# Editing a nanobody against a DUF559 protein

The starting design was a 126-residue nanobody that lay across a helix and a neighbouring strand of its target, a DUF559 domain-containing protein from Alphaproteobacteria. Every structure here was predicted, and every binding outcome was inferred from those models rather than measured.

Target sequence: MGDWLKQRAKEMRHEPVLYERRLWKLLRDRRLGGLKFRRQFTIGRYIVDFICFRHRLIVEADGPQHEDRAQDAARDKWLTEQGFRVLRFPNQQIENRRDEVIATILAAAEAKVTRD

Starting nanobody: QVQLVESGGGPVEAGGSLRLSCAASGRNVSLYSLAWFRQAPGKEREFLSVLGPSGEVTSIADSVKGRFTMSRDPAKITVYLQMNGLKPEDTAVYYCAAILISGSTTTAGLTVRTDWGQGTQVTVSS

Predicted starting complex, target first:
């Protein structure tokens, strides 16, 4: 039991870093359409993976487990109140469909988001 | 949702040119970004270019920069991919995609809808 838990904890610590790092390779140094993203940025009481202020767009790797949906909802509500929009990518999309990730981020940055 | 019809593919000799077309139709087509992708045999689908709803080309892949150009019909319902200096490694199925990004006043999360065309084959012989 103890060895399994230690191994699982190690896996959980590495997964977010791996996919977040893969996204950063796409976004760093204005590589993607000249967009300026800041990494691991603190805004209010939250830390976001990547944030572009000019387009008020947040981009995140959405890990395989998000078991606290209530915290996600509160965070998302607060970010909306600050004028930001959040684009999340499943880890498998980041790993296997980088073409779609790139095109989607570029489309979201240019989109005039329709609102109700 | 939009419907996409690609055309203009076919066989071509190395060094030649082709112009691919993608006709987009459907509700709110003017709100979509339009993109070109390709998939060569045994390879992952590769992003080539995207053109936003305003008509600006926002990116073009380094692998084709200087040889491929994306443009839009003034009527905004057809986009083109002009391909010059074609090489055997450009052999692929070329896909058009339409991407709609929408949001809500009550959530931060964006909703993404992507519609794909059927693809058109380009074959470059040496």
């Amino acid at each position: 039991m103890g060895d399994w838990l230690k191994q699982r904890a190690k896996e959980m610590r590495h997964e977010p870093v791996l996919y977040e790092r893969r996204l950063w390779k796409l976004l760093r140094d204005r590589r993607l359409g000249g967009l300026k993203f800041r990494r691991q940025f603190t805004i209010g009481r939250y830390i976001v993976d990547f944030i572009c202020f000019r387009h008020r767009l947040i981009v995140e790797a959405d890990g395989p487990q998000h078991e606290d949906r209530a915290q996600d909802a509160a965070r998302d509500k607060w970010l909306t109140e600050q004028g930001f929009r959040v684009l999340r990518f499943p880890n498998q999309q980041i790993e296997n469909r980088r073409d779609e990730v790139i095109a989607t981020i570029l489309a979201a940055a240019e989109a005039k988001v329709t609102r109700d | 949702q939009v419907q996409l019809v690609e055309s203009g593919g076919g066989p071509v000799e190395a060094g030649g040119s082709l112009r691919l077309s993608c006709a987009a139709s459907g509700r709110n087509v003017s709100l979509y970004s339009l993109a070109w992708f390709r998939q060569a045999p045994g390879k992952e689908r590769e992003f080539l270019s995207v053109l936003g709803p305003s008509g600006e080309v926002t990116s073009i892949a380094d692998s084709v920069k200087g040889r491929f150009t994306m443009s839009r019909d003034p009527a905004k319902i057809t986009v083109y991919l002009q391909m010059n200096g074609l090489k055997p490694e450009d052999t692929a199925v070329y896909y058009c995609a339409a991407i709609l990004i929408s949001g809500s006043t009550t959530t931060a999360g964006l909703t993404v809808r992507t519609d794909w065309g059927q693809g058109t084959q380009v074959t470059v012989s040496s």

Numbering runs sequentially along each chain, not by an antibody scheme. The binder's F37, F47, V50, I99 and I101 formed a hydrophobic face over the target helix, from D99 to A111. In CDR3, binder A108 and L110 made backbone hydrogen bonds with the strand at target V86. Each candidate was built by editing the best nanobody so far, called the incumbent.

## CDR2 and CDR3 along the helix

The first candidate changed P to H at position 53, where the proline had grazed target E110. The predicted outcome was a large loss of binding. No reliable complex emerged, so contacts could not explain it, though proline may have helped shape CDR2.

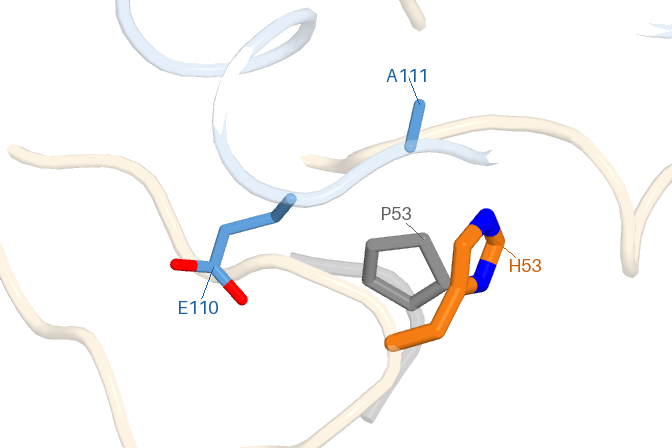
P to H at position 53 near target E110 and A111, with the old side chain gray, the new one orange and target residues blue. The close-ups each come from a single predicted structure, whose polar contacts are dashed; the text follows the consensus of the predictions, so the two can differ.

Next came I to V at position 101, whose isoleucine rested on target A107, A108 and A111. Binding was expected to be on par with the incumbent's, and the edit was not kept. Valine reached the same alanines, suggesting that a slightly smaller hydrophobic group sufficed. Elsewhere, binder P53 and S54 engaged target E110, while binder W116 left target E100.

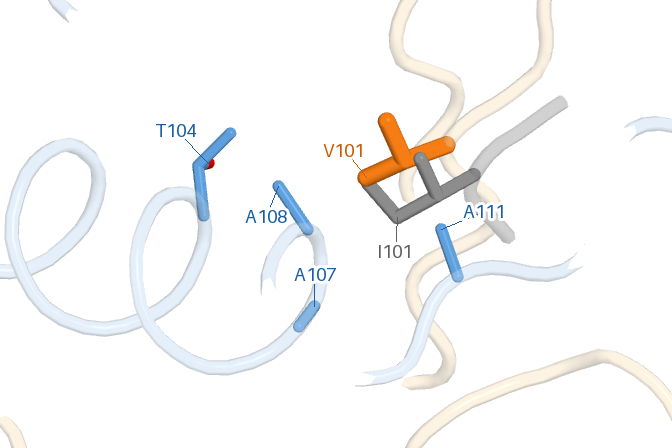
I to V at position 101, with target T104, A107, A108 and A111.

Another candidate paired S to N at position 54 with S to H at position 102. The former serine had no lasting contact, and the latter brushed target V113 and T114. Once these edits were introduced, the modelled interaction weakened greatly. The binder could not be placed with confidence, and neither edit could be singled out.

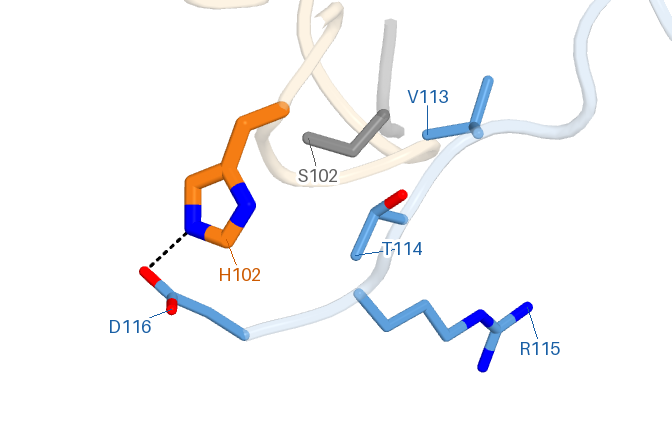
S to H at position 102, with target V113 through D116.

I to E at position 101 came with G to W at position 109, replacing the isoleucine over the target's alanines and a glycine that skimmed target V86. Predicted affinity fell steeply. There was no dependable structure, but burying a charge against alanines would be costly, and tryptophan may have crowded the strand.

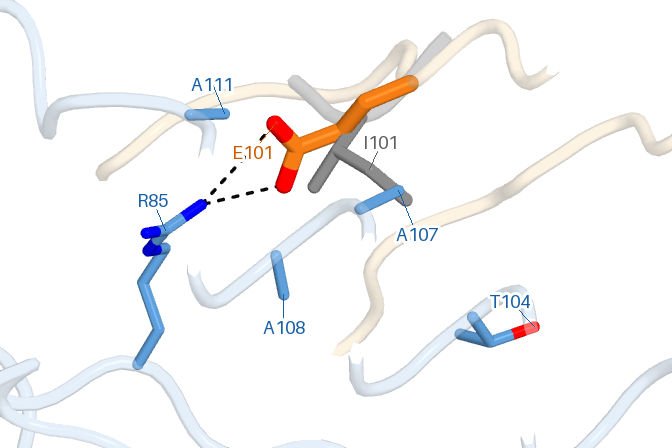
I to E at position 101, with target R85, T104, A107, A108 and A111.

I to S at position 99 was combined with G to P at position 109. The isoleucine had covered target A103 and A107, and the glycine lay beside target V86. The computed result was a large loss of binding, with no convincing arrangement of the chains. Serine may have given up hydrophobic cover, or proline may have distorted the backbone beside the strand.

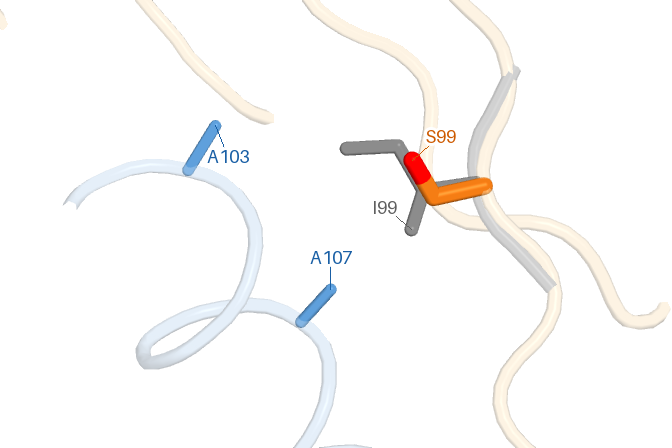
I to S at position 99, overlaid on the incumbent's pose, with target A103 and A107.

## The strand contact and its surroundings

The next candidate carried S to I at position 59 and L to Q at position 110. The serine had touched target L106, while the leucine lay against target R85 and L87 and bonded to V86 through its backbone. Binding was expected to be weaker than the incumbent's. The binder shifted, and although its I59 met target G33 and L106, Q110 only skimmed the strand and lost the backbone bond. Polar glutamine was plausibly a poor substitute for leucine, but the edits were not separated.

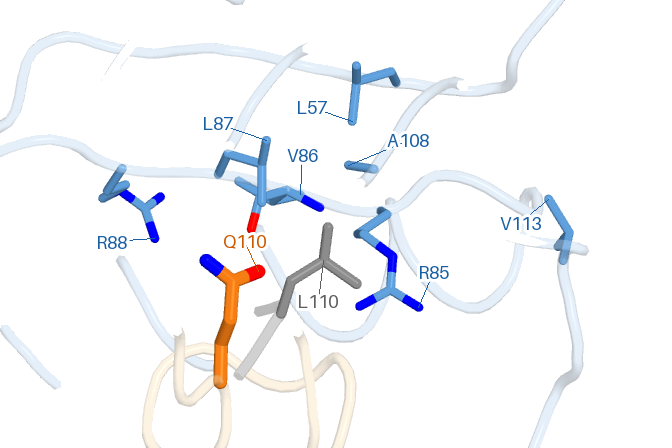
L to Q at position 110, with target L57 and R85 through R88.

T to V at position 105 and L to W at position 110 replaced a threonine touching target R115 and the same strand-bound leucine. With both in place, the predicted interaction weakened sharply. No trustworthy complex remained, perhaps because tryptophan was too bulky for the leucine's site.

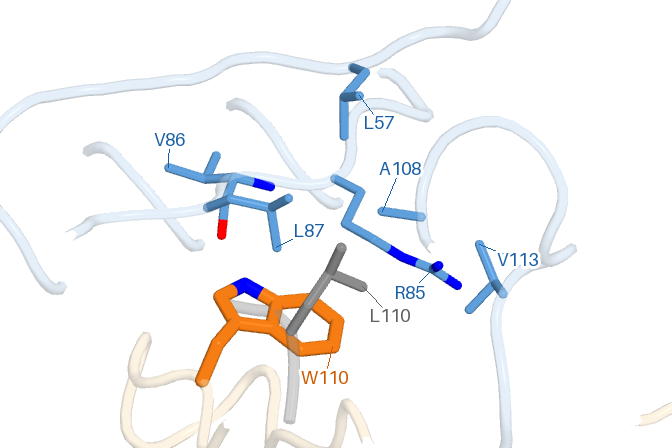
L to W at position 110, with target L57, R85, V86 and L87.

## Around the end of the helix

G to V at position 52 accompanied I to P at position 101. The glycine had lightly touched target E110, and the isoleucine had covered the helix alanines. Computed affinity dropped far, leaving the binder's placement uncertain. Either edit could have strained its loop, since valine and proline both restrict the backbone.

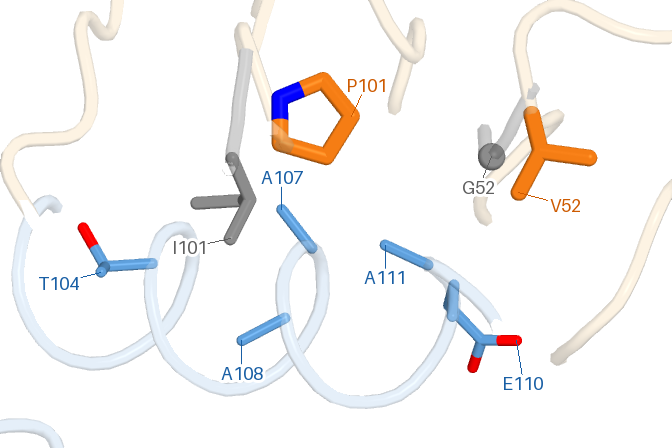
I to P at position 101 and G to V at position 52, with target A107, A108, E110 and A111.

S to R at position 102 was tried alone, at the serine that brushed target V113 and T114. The predicted outcome was a large gain in binding, and this candidate became the incumbent. Arginine made no persistent target contact, so the contacts did not explain the gain. Longer-range electrostatics or a change in loop shape may have contributed.

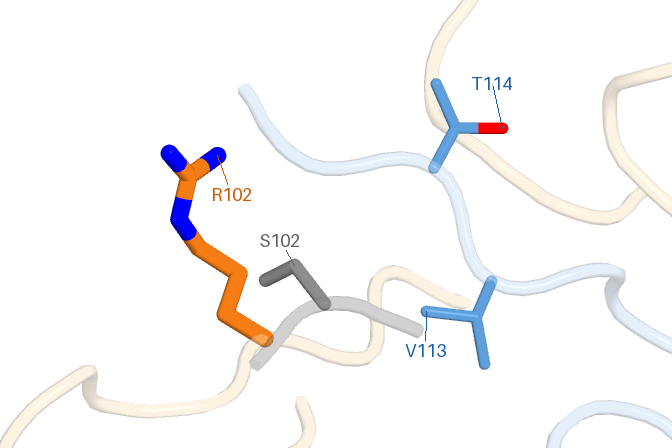
S to R at position 102, with target V113 and T114.

## Across the helix and strand

S to D at position 59 and L to F at position 110 altered residues touching target L106 and target R85 through L87, respectively. Binding was expected to be much weaker than the incumbent's. No clear binding geometry was found. A charge beside the target leucine or a rigid ring against the strand could have been responsible.

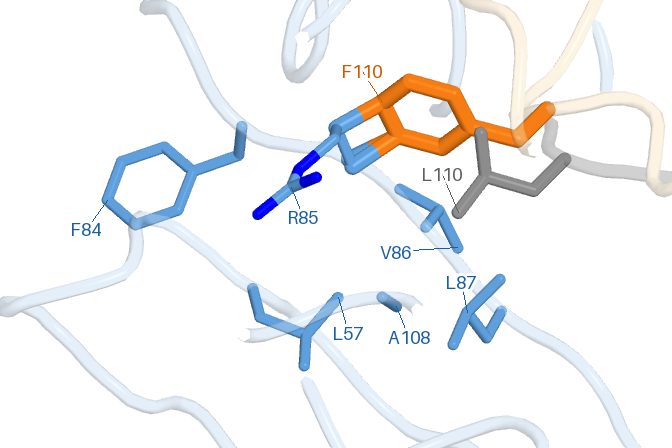
L to F at position 110, with target L57 and F84 through L87.

V to P at position 57 replaced a valine resting on target E110. Once it was introduced, the predicted interaction weakened severely, and the binder had no settled position. Proline, which lacks a backbone amide hydrogen, may have disrupted the shape of CDR2.

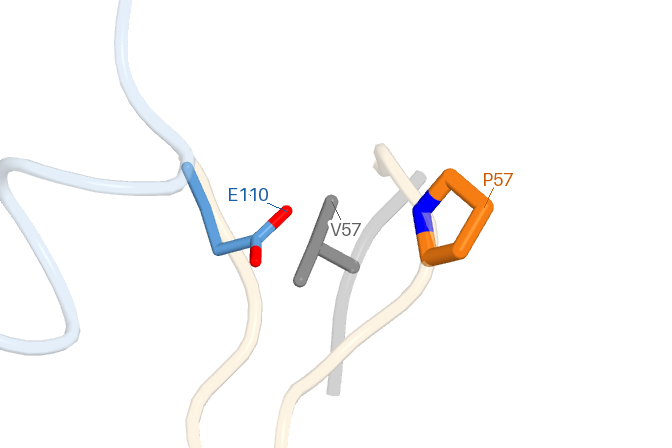
V to P at position 57, with target E110.

A broader candidate combined E to Q at position 56, V to I at position 57, L to I at position 110 and V to L at position 112. In that order, the old residues had met the target at K112 (faintly), E110, the strand and T104. Modelled affinity fell greatly, and no reliable complex formed. Each swap was chemically mild, so altered shape may have mattered, but the cause stayed unresolved.

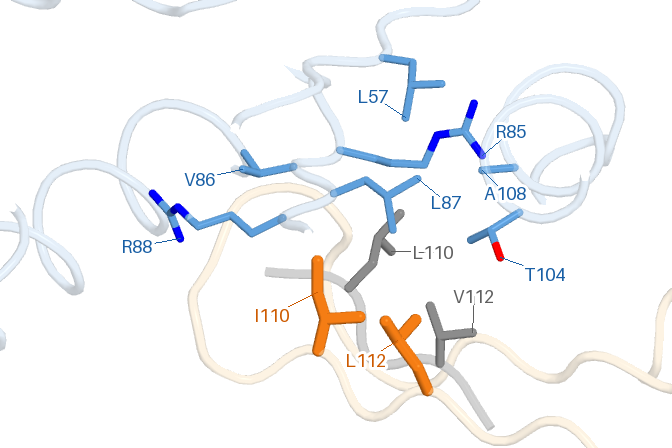
L to I at position 110 and V to L at position 112, overlaid on the incumbent's pose, with target R85 through R88 and T104.

S to E at position 33 changed a CDR1 serine that grazed target A107. The predicted outcome was a large loss of binding. No dependable contacts could be read, but a longer, charged side chain probably suited this nonpolar stretch of helix poorly.

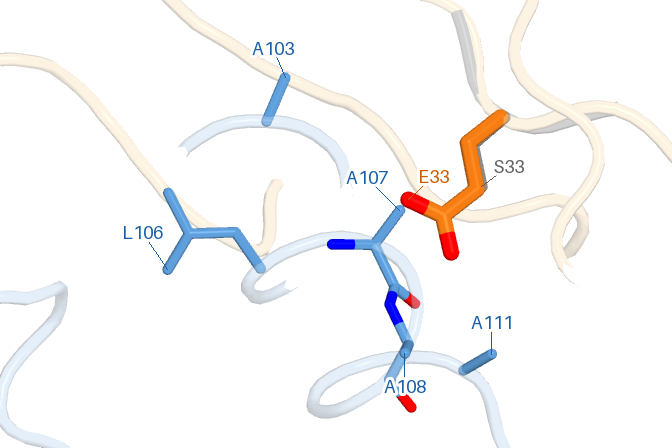
S to E at position 33, overlaid on the incumbent's pose, with target A103, L106 and A107.

## The rim of the interface

T to R at position 105 came with G to S at position 109. The threonine by then had no lasting contact, and the glycine skimmed target D76 and V86. Binding was expected to be stronger than the incumbent's, and both edits were kept. Binder S109 hydrogen-bonded to target D76 and R88, while binder R105 only brushed target T80 and R115. The small hydroxyl plausibly suited its charged neighbours, though neither edit was tested alone.

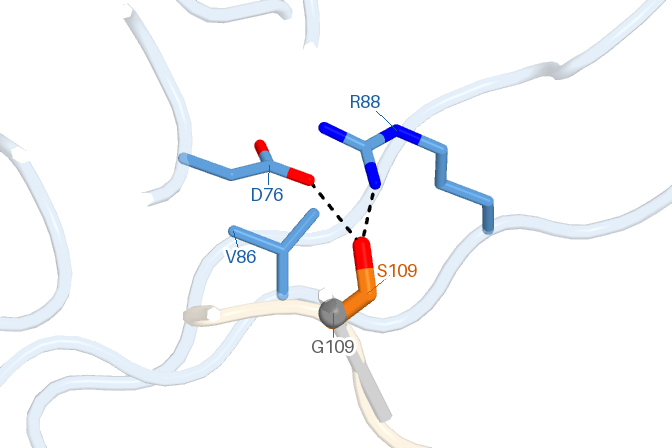
G to S at position 109, with target D76, V86 and R88.

Another candidate joined E to K at position 56, G to E at position 103, T to L at position 111 and T to I at position 114. The glutamate had sat near the like-charged target E110, the glycine had grazed target T114, and neither threonine had a steady partner. The modelled interaction strengthened, making this the incumbent. Binder E103 formed salt bridges with target R85 and K112, binder I114 rested on target E100, binder K56 skimmed target E110, and L111 made no lasting contact. Binder A108 also traded a hydrogen bond to target T80 for one to D76. Better charge matching may have helped, but the gain belonged to the edits as a group.

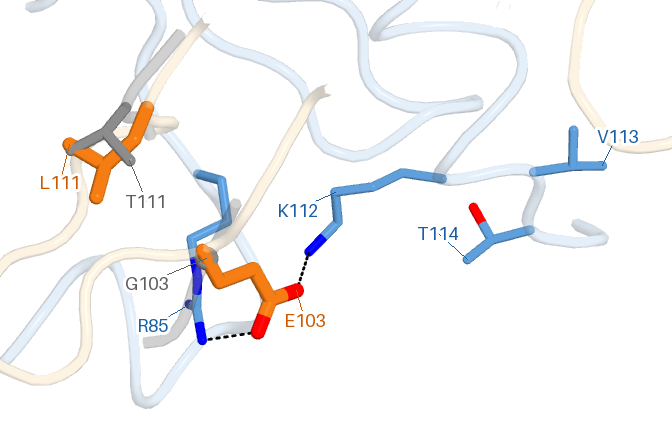
G to E at position 103 and T to L at position 111, with target R85 and K112 through T114.

S to L at position 59 replaced the serine against target L106. Predicted affinity held steady, and the edit was not kept. Leucine touched the same residue, so its extra bulk apparently added little.

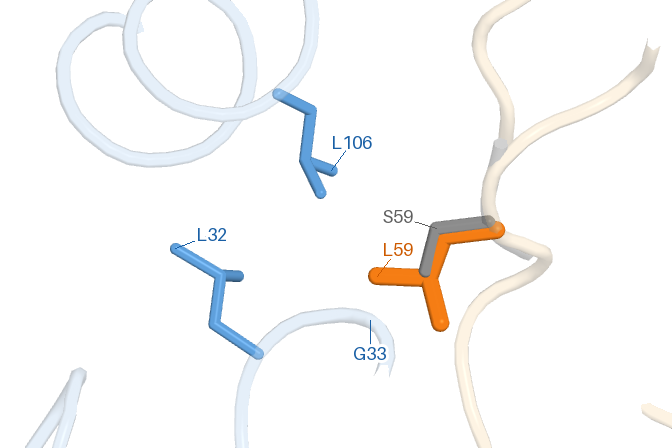
S to L at position 59, with target L32, G33 and L106.

## The whole interface

The best design carried K56, R102, E103, R105, S109, L111 and I114. It had a confidently modelled interface and was predicted to bind far better than the start.

Final nanobody: QVQLVESGGGPVEAGGSLRLSCAASGRNVSLYSLAWFRQAPGKEREFLSVLGPSGKVTSIADSVKGRFTMSRDPAKITVYLQMNGLKPEDTAVYYCAAILIRESRTTASLLVRIDWGQGTQVTVSS

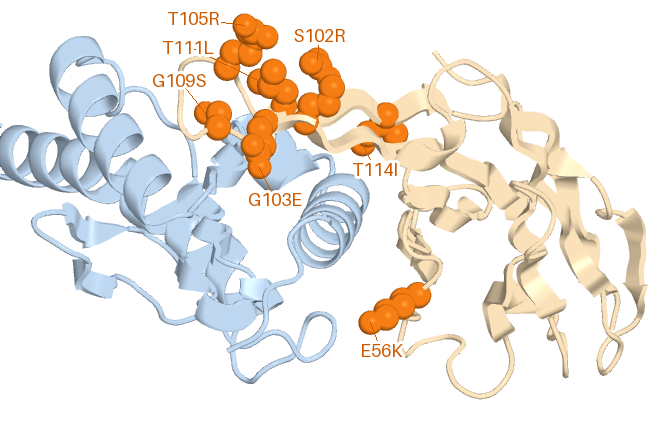
The final complex, with the target pale blue, the binder pale orange and side chains that differ from the start as orange spheres.

The predictions favored a binder that covered the target helix with hydrophobic side chains at positions 37, 47, 50, 99, 101 and 112, and paired with target V86 through the backbone at 108 and 110. Valine could stand in at 101, but every candidate that replaced binder L110 fared worse, although each also carried other edits. At the rim, they favored arginine at 102 and, within combined edits, a small hydrogen-bonding residue at 109, an acid at 103 and removal of the acid at 56. They disfavored glutamate at 33, histidine at 53, and candidates that added prolines to the loops or put polar groups against the helix alanines.